Reading mutations in a minibinder against Mediator subunit 31

The target is subunit 31 of Mediator, the RNA polymerase II transcription coactivator, from leotiomyceta fungi. Its site combines a helical surface, bearing aromatic, aliphatic and charged side chains, with neighbouring loops.

Target sequence: MTTTTTPTRFELELEFVSMLASPTYLSYLASTKILQQPQFVAYLDYLQYWTRPPYVQYLVYPVATLHVLELLQREDFRKDILNPQVVSKLAEELLEGSKRRS

Starting binder, 85 residues: SLSEGAKQILARIDAIKNNEDLNDMQKITTLIGIRMIVLDFFEKGEISKSEIKIIIKEIEKLKKNPALKKYAEQRIPFLEELLKQ

Predicted complex (target, then binder):
């Protein structure tokens, strides 16, 4: 029986962090200009706790998610992700990384 | 009755309005994600235009929160455009 009427903070954070593994979603997120907001940059620092146990264990794509969380700390990456070629290259890197993880 | 997709989207909006454990950034990021979730269900034919109208009305209520107003306003025209397709 599943009666989830109101998602918890943990579930919503997990949802957001998990979406970061999607280069297409990252491109969309950048288009909202939220990546330029200092408050959001501070929030990304807060989200670094997902890199550690037990939180990392909940990630469906932990290597990809951790990689993107690290990249988002860089201002040049936050600016570059608007470029479709950067999105395509990231997608290749994340796919290749998931294959090496066995 | 509402589709499973519409129920999930409305539950997220309800959390934005009513879950006191969320800070402004968690509410904003959840609201930003709703647009993409709606688009995904709509492209798959899993959410109806009548359900999107309900979702728009609930997002409009979020404008009462000054932290959310800009992001709610950004989402509404996109969702209204889906109704024209």
């Amino acid at each position: 029986m599943t009666t989830t009427t109101t998602p918890t903070r943990f579930e919503l954070e997990l949802e957001f962090v998990s979406m970061l593994a999607s280069p297409t979603y990252l491109s969309y997120l950048a288009s909202t200009k939220i990546l330029q907001q200092p408050q959001f940059v501070a929030y990304l620092d807060y989200l670094q706790y997902w890199t550690r146990p037990p939180y990392v264990q909940y990630l469906v794509y932990p290597v990809a998610t951790l990689h993107v969380l690290e990249l988002l700390q860089r201002e040049d990456f936050r600016k570059d992700i608007l470029n479709p070629q950067v999105v395509s290259k990231l997608a290749e890197e994340l796919l290749e990384g998931s294959k090496r993880r066995s | 009755s509402l589709s499973e997709g519409a129920k999930q989207i409305l539950a997220r909006i309800d959390a934005i309005k009513n879950n006191e454990d969320l800070n402004d950034m968690q509410k904003i990021t959840t609201l930003i994600g709703i647009r993409m979730i709606v688009l995904d269900f709509f492209e798959k034919g899993e959410i109806s235009k009548s359900e999107i109208k309900i979702i728009i009305k609930e997002i409009e209520k979020l404008k009462k929160n000054p932290a959310l107003k800009k992001y709610a306003e950004q989402r509404i025209p996109f969702l209204e455009e889906l109704l024209k397709q």

Every structure and binding outcome here is computed; none is measured. Each mutant is compared with the parent, the best design so far, which stays in place unless a mutant improves on it.

1. Problem: Is M36Y a help, a hindrance, or neither for binding? Solution: Neither, by prediction. In binder helix 2, tyrosine rests against target Tyr25 just as methionine does. Binder Tyr71 gains contact with target Ile34, but the swap brings no evident advantage.

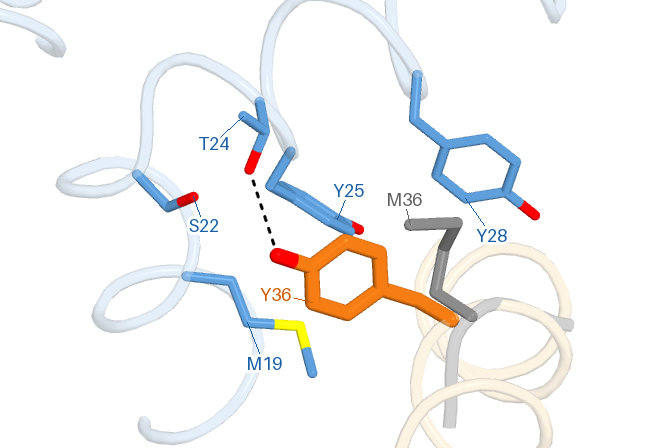
M36Y near target Met19, Tyr25 and Tyr28, with the old side chain gray, the new one orange and target residues blue. In every panel, a dashed line is a polar contact in that particular model; the text follows the consensus of the predictions, so the two can differ.

2. Problem: Is Y71W harmful or helpful? Solution: Helpful, the prediction says. Tyrosine in binder helix 4 only grazes target Thr32, Ile34 and Gln37, whereas tryptophan settles against all three. Its larger ring probably fills space that tyrosine leaves open. This mutant becomes the parent.

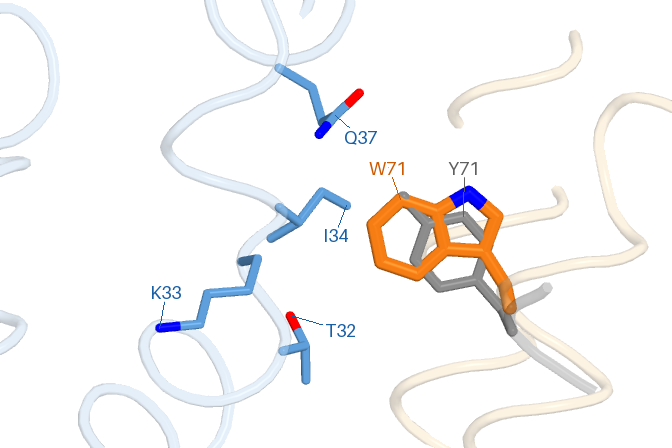
Y71W beside target Thr32, Ile34 and Gln37.

3. Problem: Do R12F, D21S, R35F and R75Y together impair binding? Solution: Yes, predicted binding is severely impaired. No reliable complex emerges. In the parent, binder Arg12 forms a salt bridge with target Glu15, binder Asp21 touches target Arg9, and binder Arg35 and Arg75 engage target Tyr28. Losing these charged side chains may matter, but no single mutation can be blamed.

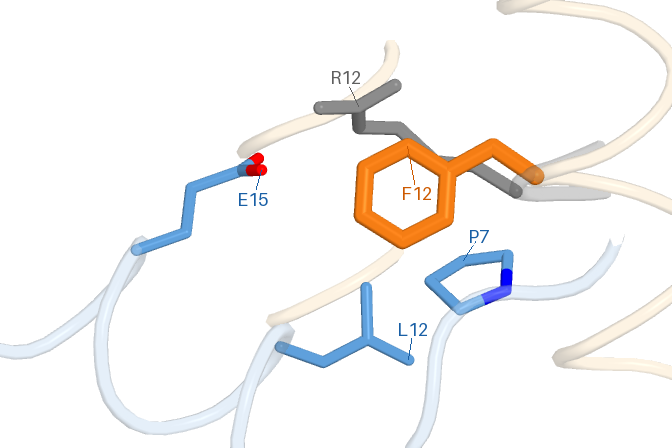
R12F laid onto the parent's pose, near target Pro7, Leu12 and Glu15.

4. Problem: What is the verdict on R12W, T29S, K70E and R75F? Solution: A major hindrance, as modelled, with no dependable binding arrangement. Aromatic rings again replace the binder arginines that bond to target Glu15 and Tyr28. Serine also removes a methyl group facing target Phe16, Phe40 and Tyr43, and a charge reverses near target Gln37. These effects cannot be separated.

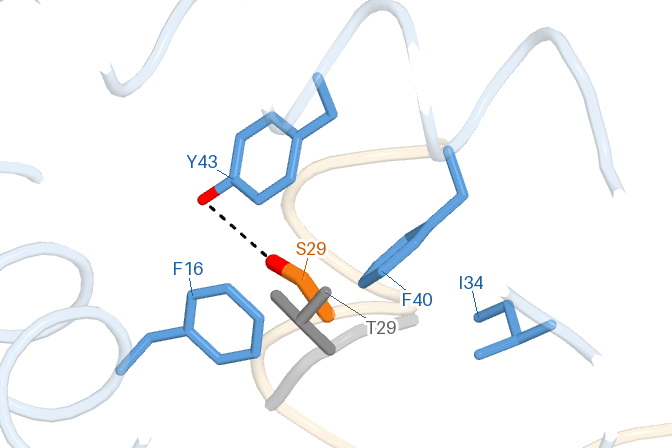
T29S near target Phe16, Phe40 and Tyr43.

5. Problem: Is T30V harmful or helpful? Solution: Harmful, in the prediction. Both side chains, in binder helix 2, touch target Leu12. Valine has a similar shape but lacks threonine's hydroxyl; the contacts do not explain the loss.

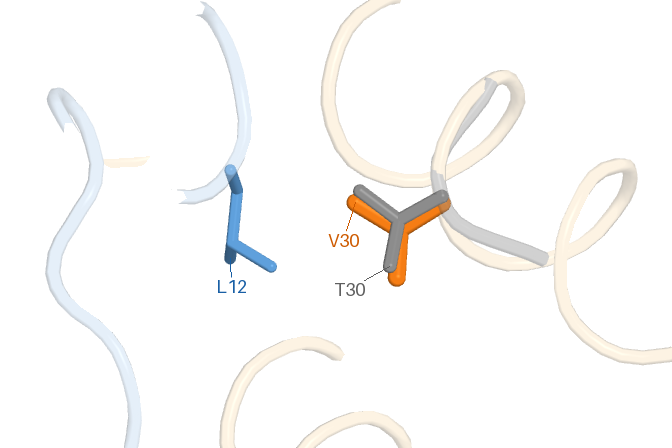
T30V beside target Leu12.

6. Problem: Do A11Y, R12E, L22A and I37V impair binding? Solution: Yes, heavily, by prediction, and the binder cannot be placed with confidence. Binder position 12 now shares the charge of its former partner, target Glu15, while shortening binder Leu22 could uncover target Arg9 and Leu12. Added bulk near target Thr5 and a smaller residue near target Glu15 complicate any attribution.

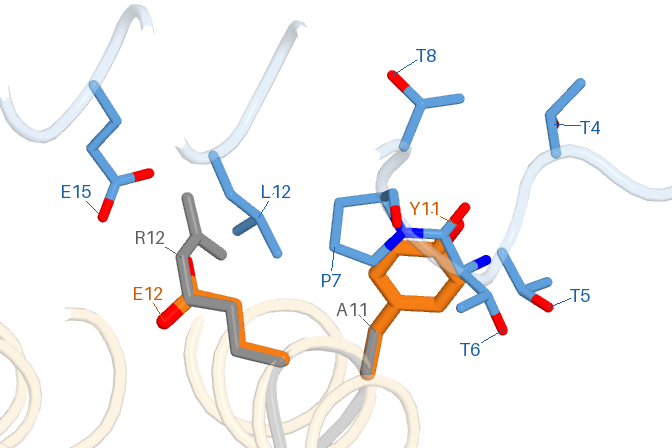
R12E and A11Y laid onto the parent's pose, near target Thr5, Pro7 and Glu15.

7. Problem: Are A15F, D21Q, I32L and K70F a help, a hindrance, or neither? Solution: A large predicted hindrance. No trustworthy complex forms. Binder Ala15 lies against target Pro7, where phenylalanine might be crowded. The other mutations alter side chains facing target Arg9, the Tyr28 patch and Gln37, so the cause stays open.

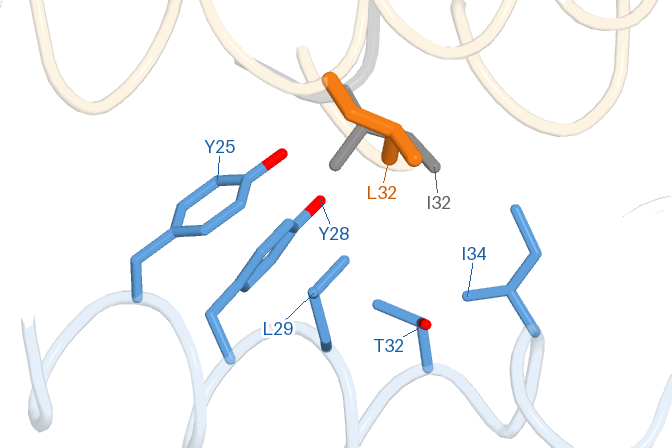
I32L near target Tyr28, Thr32 and Ile34.

8. Problem: Is the combination A11M, D21E, Q26M and I32V harmful or helpful? Solution: Very harmful, as computed. Binder Met26 reaches target Tyr46 but loses glutamine's hydrogen bond to target Glu13. The shorter binder Val32 keeps target Tyr28 but gives up Thr32 and Ile34. Binder Met11 shifts from target Thr5 to Pro7, and binder Ala15 and Thr30 lose their contacts. Several losses plausibly add up.

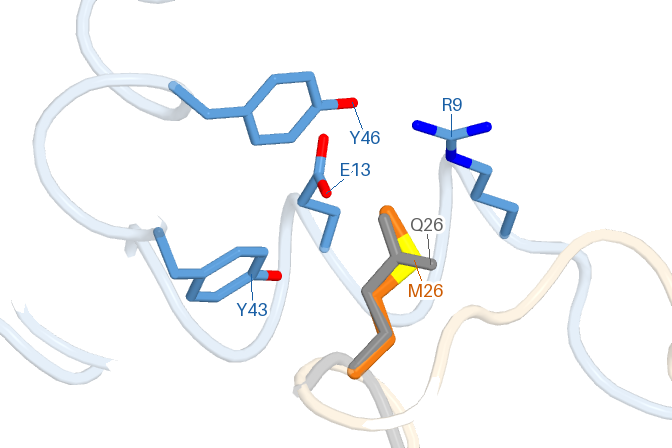
Q26M among target Arg9, Glu13, Tyr43 and Tyr46.

9. Problem: Do A11Q, D14E, I37H and R75L impair binding? Solution: No, predicted binding improves. In helix 2, binder Ile37 scarcely reaches target Glu15, but histidine lies against it and forms a hydrogen bond. Binder Gln11 and Glu14 only brush the target's N-terminal loop, and binder Leu75 gives up the hydrogen bond to target Tyr28. A polar partner for the glutamate is an appealing explanation, though unproven. All four mutations enter the parent.

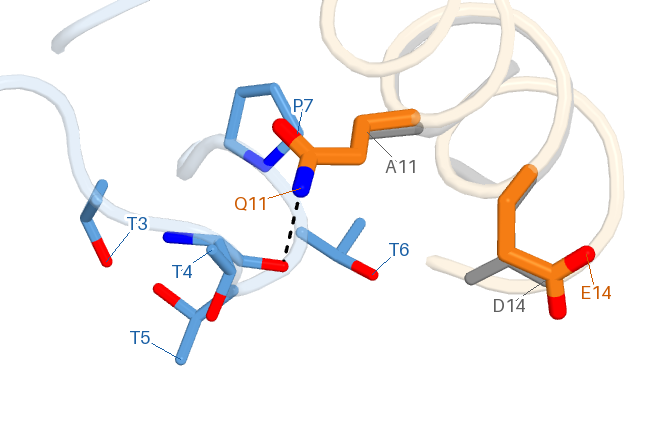
A11Q and D14E beside target Thr5, Thr6 and Pro7.

10. Problem: What is the verdict on M25K? Solution: A hindrance, by prediction. Lysine in binder helix 2 meets the same target residues, Gln39, Phe40 and Tyr43, but probably pays for bringing charge into an aromatic patch. Other contacts shift too: binder Trp71 loses target Gln37, and binder Thr29 loses target Tyr43.

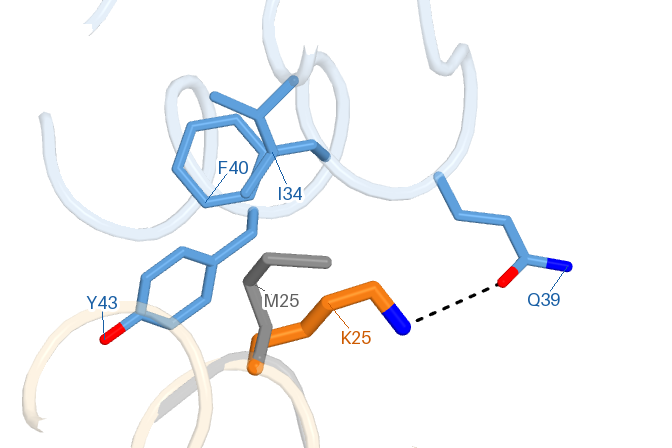
M25K against target Gln39, Phe40 and Tyr43.

11. Problem: Are R12Y, A15W, Q26W and M36Y harmful or helpful? Solution: Strongly harmful, the model suggests, leaving no credible placement. The new rings replace the side chains bonding to target Glu15 and Glu13 and may crowd target Pro7. M36Y was neutral alone in an earlier parent, so suspicion falls more on the others.

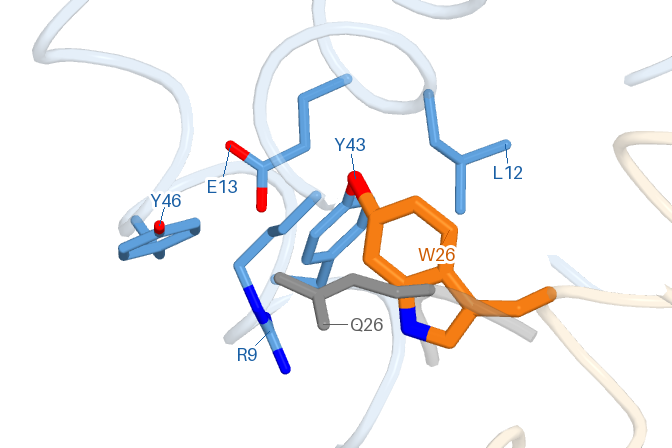
Q26W near target Arg9, Glu13 and Tyr43.

12. Problem: Does T29D impair binding? Solution: Yes, modelled binding is impaired. Aspartate in binder helix 2 keeps contact with target Phe16, Phe40 and Tyr43, even adding a hydrogen bond to Tyr43. That bond probably cannot repay the cost of stripping water from a carboxylate among aromatic rings.

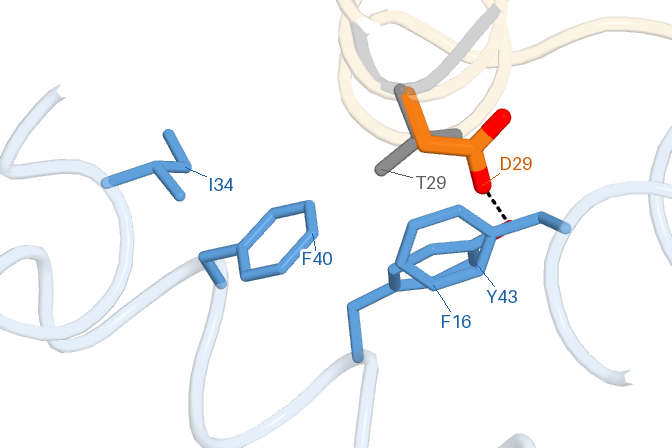
T29D among target Phe16, Phe40 and Tyr43.

13. Problem: Is I32L a help, a hindrance, or neither? Solution: Neither, really, as predicted. Leucine in binder helix 2 preserves the backbone hydrogen bond to target Tyr28 and the contacts with target Tyr28 and Ile34, losing only Thr32. An equally large hydrophobe seems sufficient, so this mutation alone is unlikely to explain mutant 7.

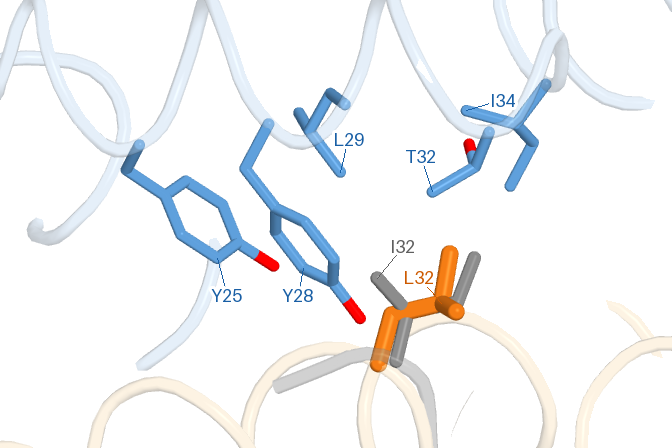
I32L beside target Tyr28, Thr32 and Ile34.

14. Problem: Is I28R harmful or helpful? Solution: Harmful, by computation. In binder helix 2, isoleucine just skims target Ile34, and arginine adds only a faint touch on target Gln37. Binder Trp71 loses target Thr32 and binder Thr29 loses target Tyr43. Despite gains elsewhere, the long charged chain may unsettle neighbouring packing.

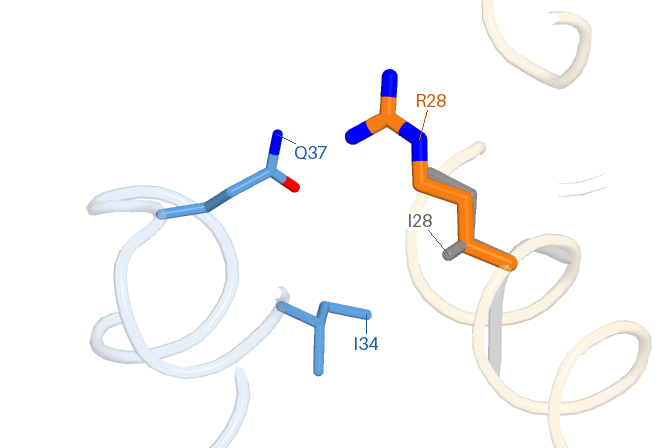
I28R near target Ile34 and Gln37.

15. Problem: Do Q11L, R12V, D21E and H37R impair binding? Solution: No; predicted binding is left about the same. Binder Val12 cannot form the salt bridge to target Glu15, but binder Arg37 now does. Binder Leu11 lies along target Thr3, Thr5 and Thr6, while binder Glu21 remains marginal. The relocated bridge may compensate, though no mutant isolates it.

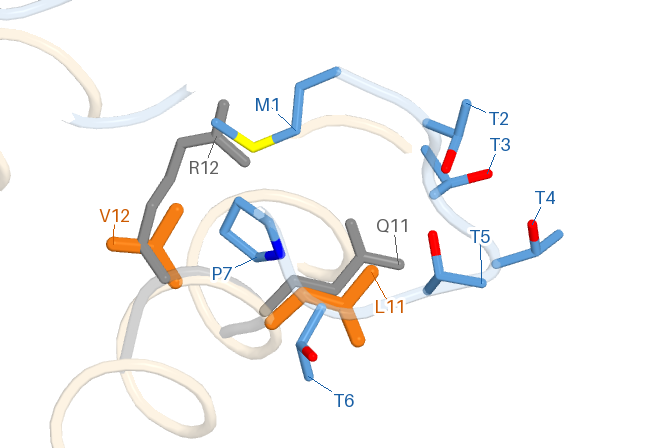
Q11L and R12V beside target Thr3, Thr5, Thr6 and Pro7.

16. Problem: What is the verdict on A15M? Solution: A predicted hindrance. Methionine in binder helix 1 turns alanine's slight touches into firmer contact with target Pro7, Thr8 and Leu12. However, binder Asn19 loses its hydrogen bond to the target Pro7 backbone, suggesting that the bulk displaces this loop.

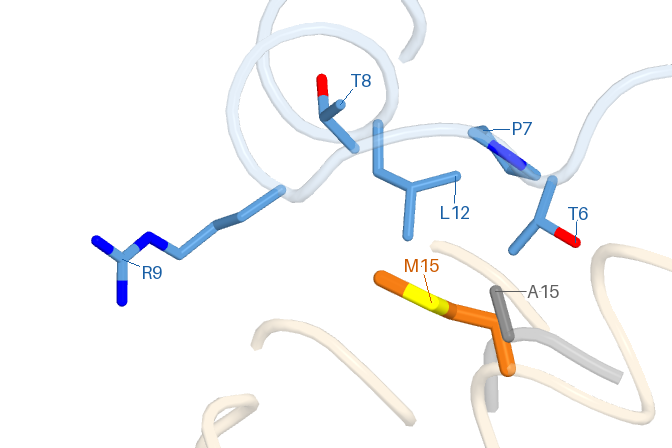
A15M near target Pro7, Thr8 and Leu12.

17. Problem: Are T29S, I32L, R35K and F78Y harmful or helpful? Solution: Neither, in the prediction. Binder Ser29 keeps target Phe16 and Phe40 but loses Tyr43. Binder Leu32 moves its backbone hydrogen bond from target Tyr28 to Tyr25. Binder Lys35 maintains contact with target Tyr28, and binder Tyr78 closes in on that ring. Small gains and losses may cancel.

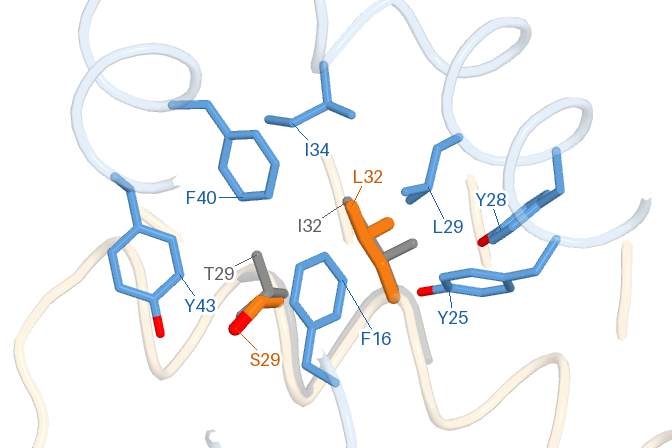
I32L and T29S near target Phe16, Tyr25, Ile34 and Phe40.

18. Problem: Does T30I impair binding? Solution: Yes, expected binding is impaired. Isoleucine still touches target Leu12 and gains no new partner. Since valine also does worse, the hydroxyl of binder Thr30 may matter, although the contacts do not show how.

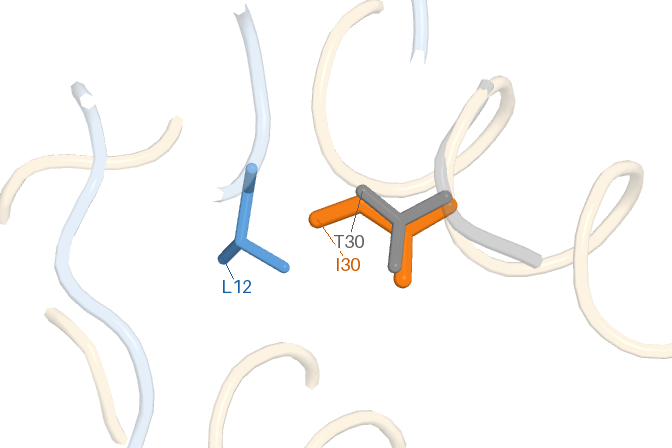
T30I beside target Leu12.

The best design is mutant 9, carrying A11Q, D14E, I37H, Y71W and R75L. Its predicted binding is far better than the starting binder's, and its interface is modelled with confidence.

Final sequence: SLSEGAKQILQRIEAIKNNEDLNDMQKITTLIGIRMHVLDFFEKGEISKSEIKIIIKEIEKLKKNPALKKWAEQLIPFLEELLKQ

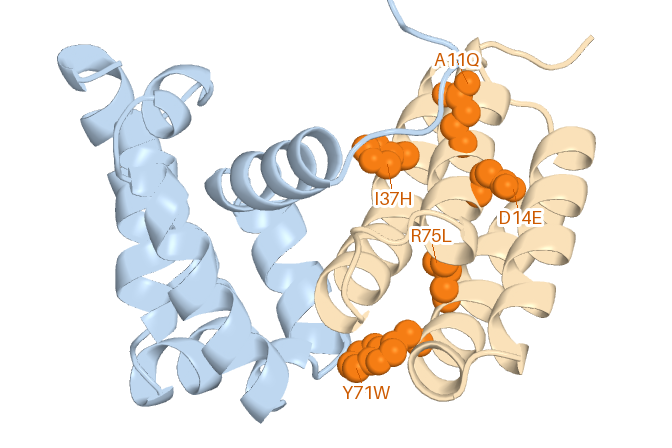
The final complex, with the target pale blue, the binder pale orange and side chains that differ from the start as orange spheres.

The predictions favor an interface carried by binder helix 2. Uncharged Met25 and Thr29 suit target Phe16, Phe40 and Tyr43; a hydrophobe the size of Ile32 covers target Tyr28 and Ile34; and Met36 meets target Met19 and Tyr25. From helix 4, binder Trp71 covers target Thr32, Ile34 and Gln37, the one gain traced to a single mutation.

They also favor polar partners for the target's glutamates: binder Gln26 for Glu13, and binder Arg12 with His37, or possibly Arg37, for Glu15. Binder Leu22 covers target Arg9 and Leu12, while a small residue at binder position 15 appears to leave room for Asn19 to bond to the target backbone.

The changes to avoid, by prediction, are lysine at binder position 25, arginine at 28, aspartate at 29, valine or isoleucine at 30, and bulk at 15. Extra contacts seem to help little when they bury a charge or displace an existing hydrogen bond.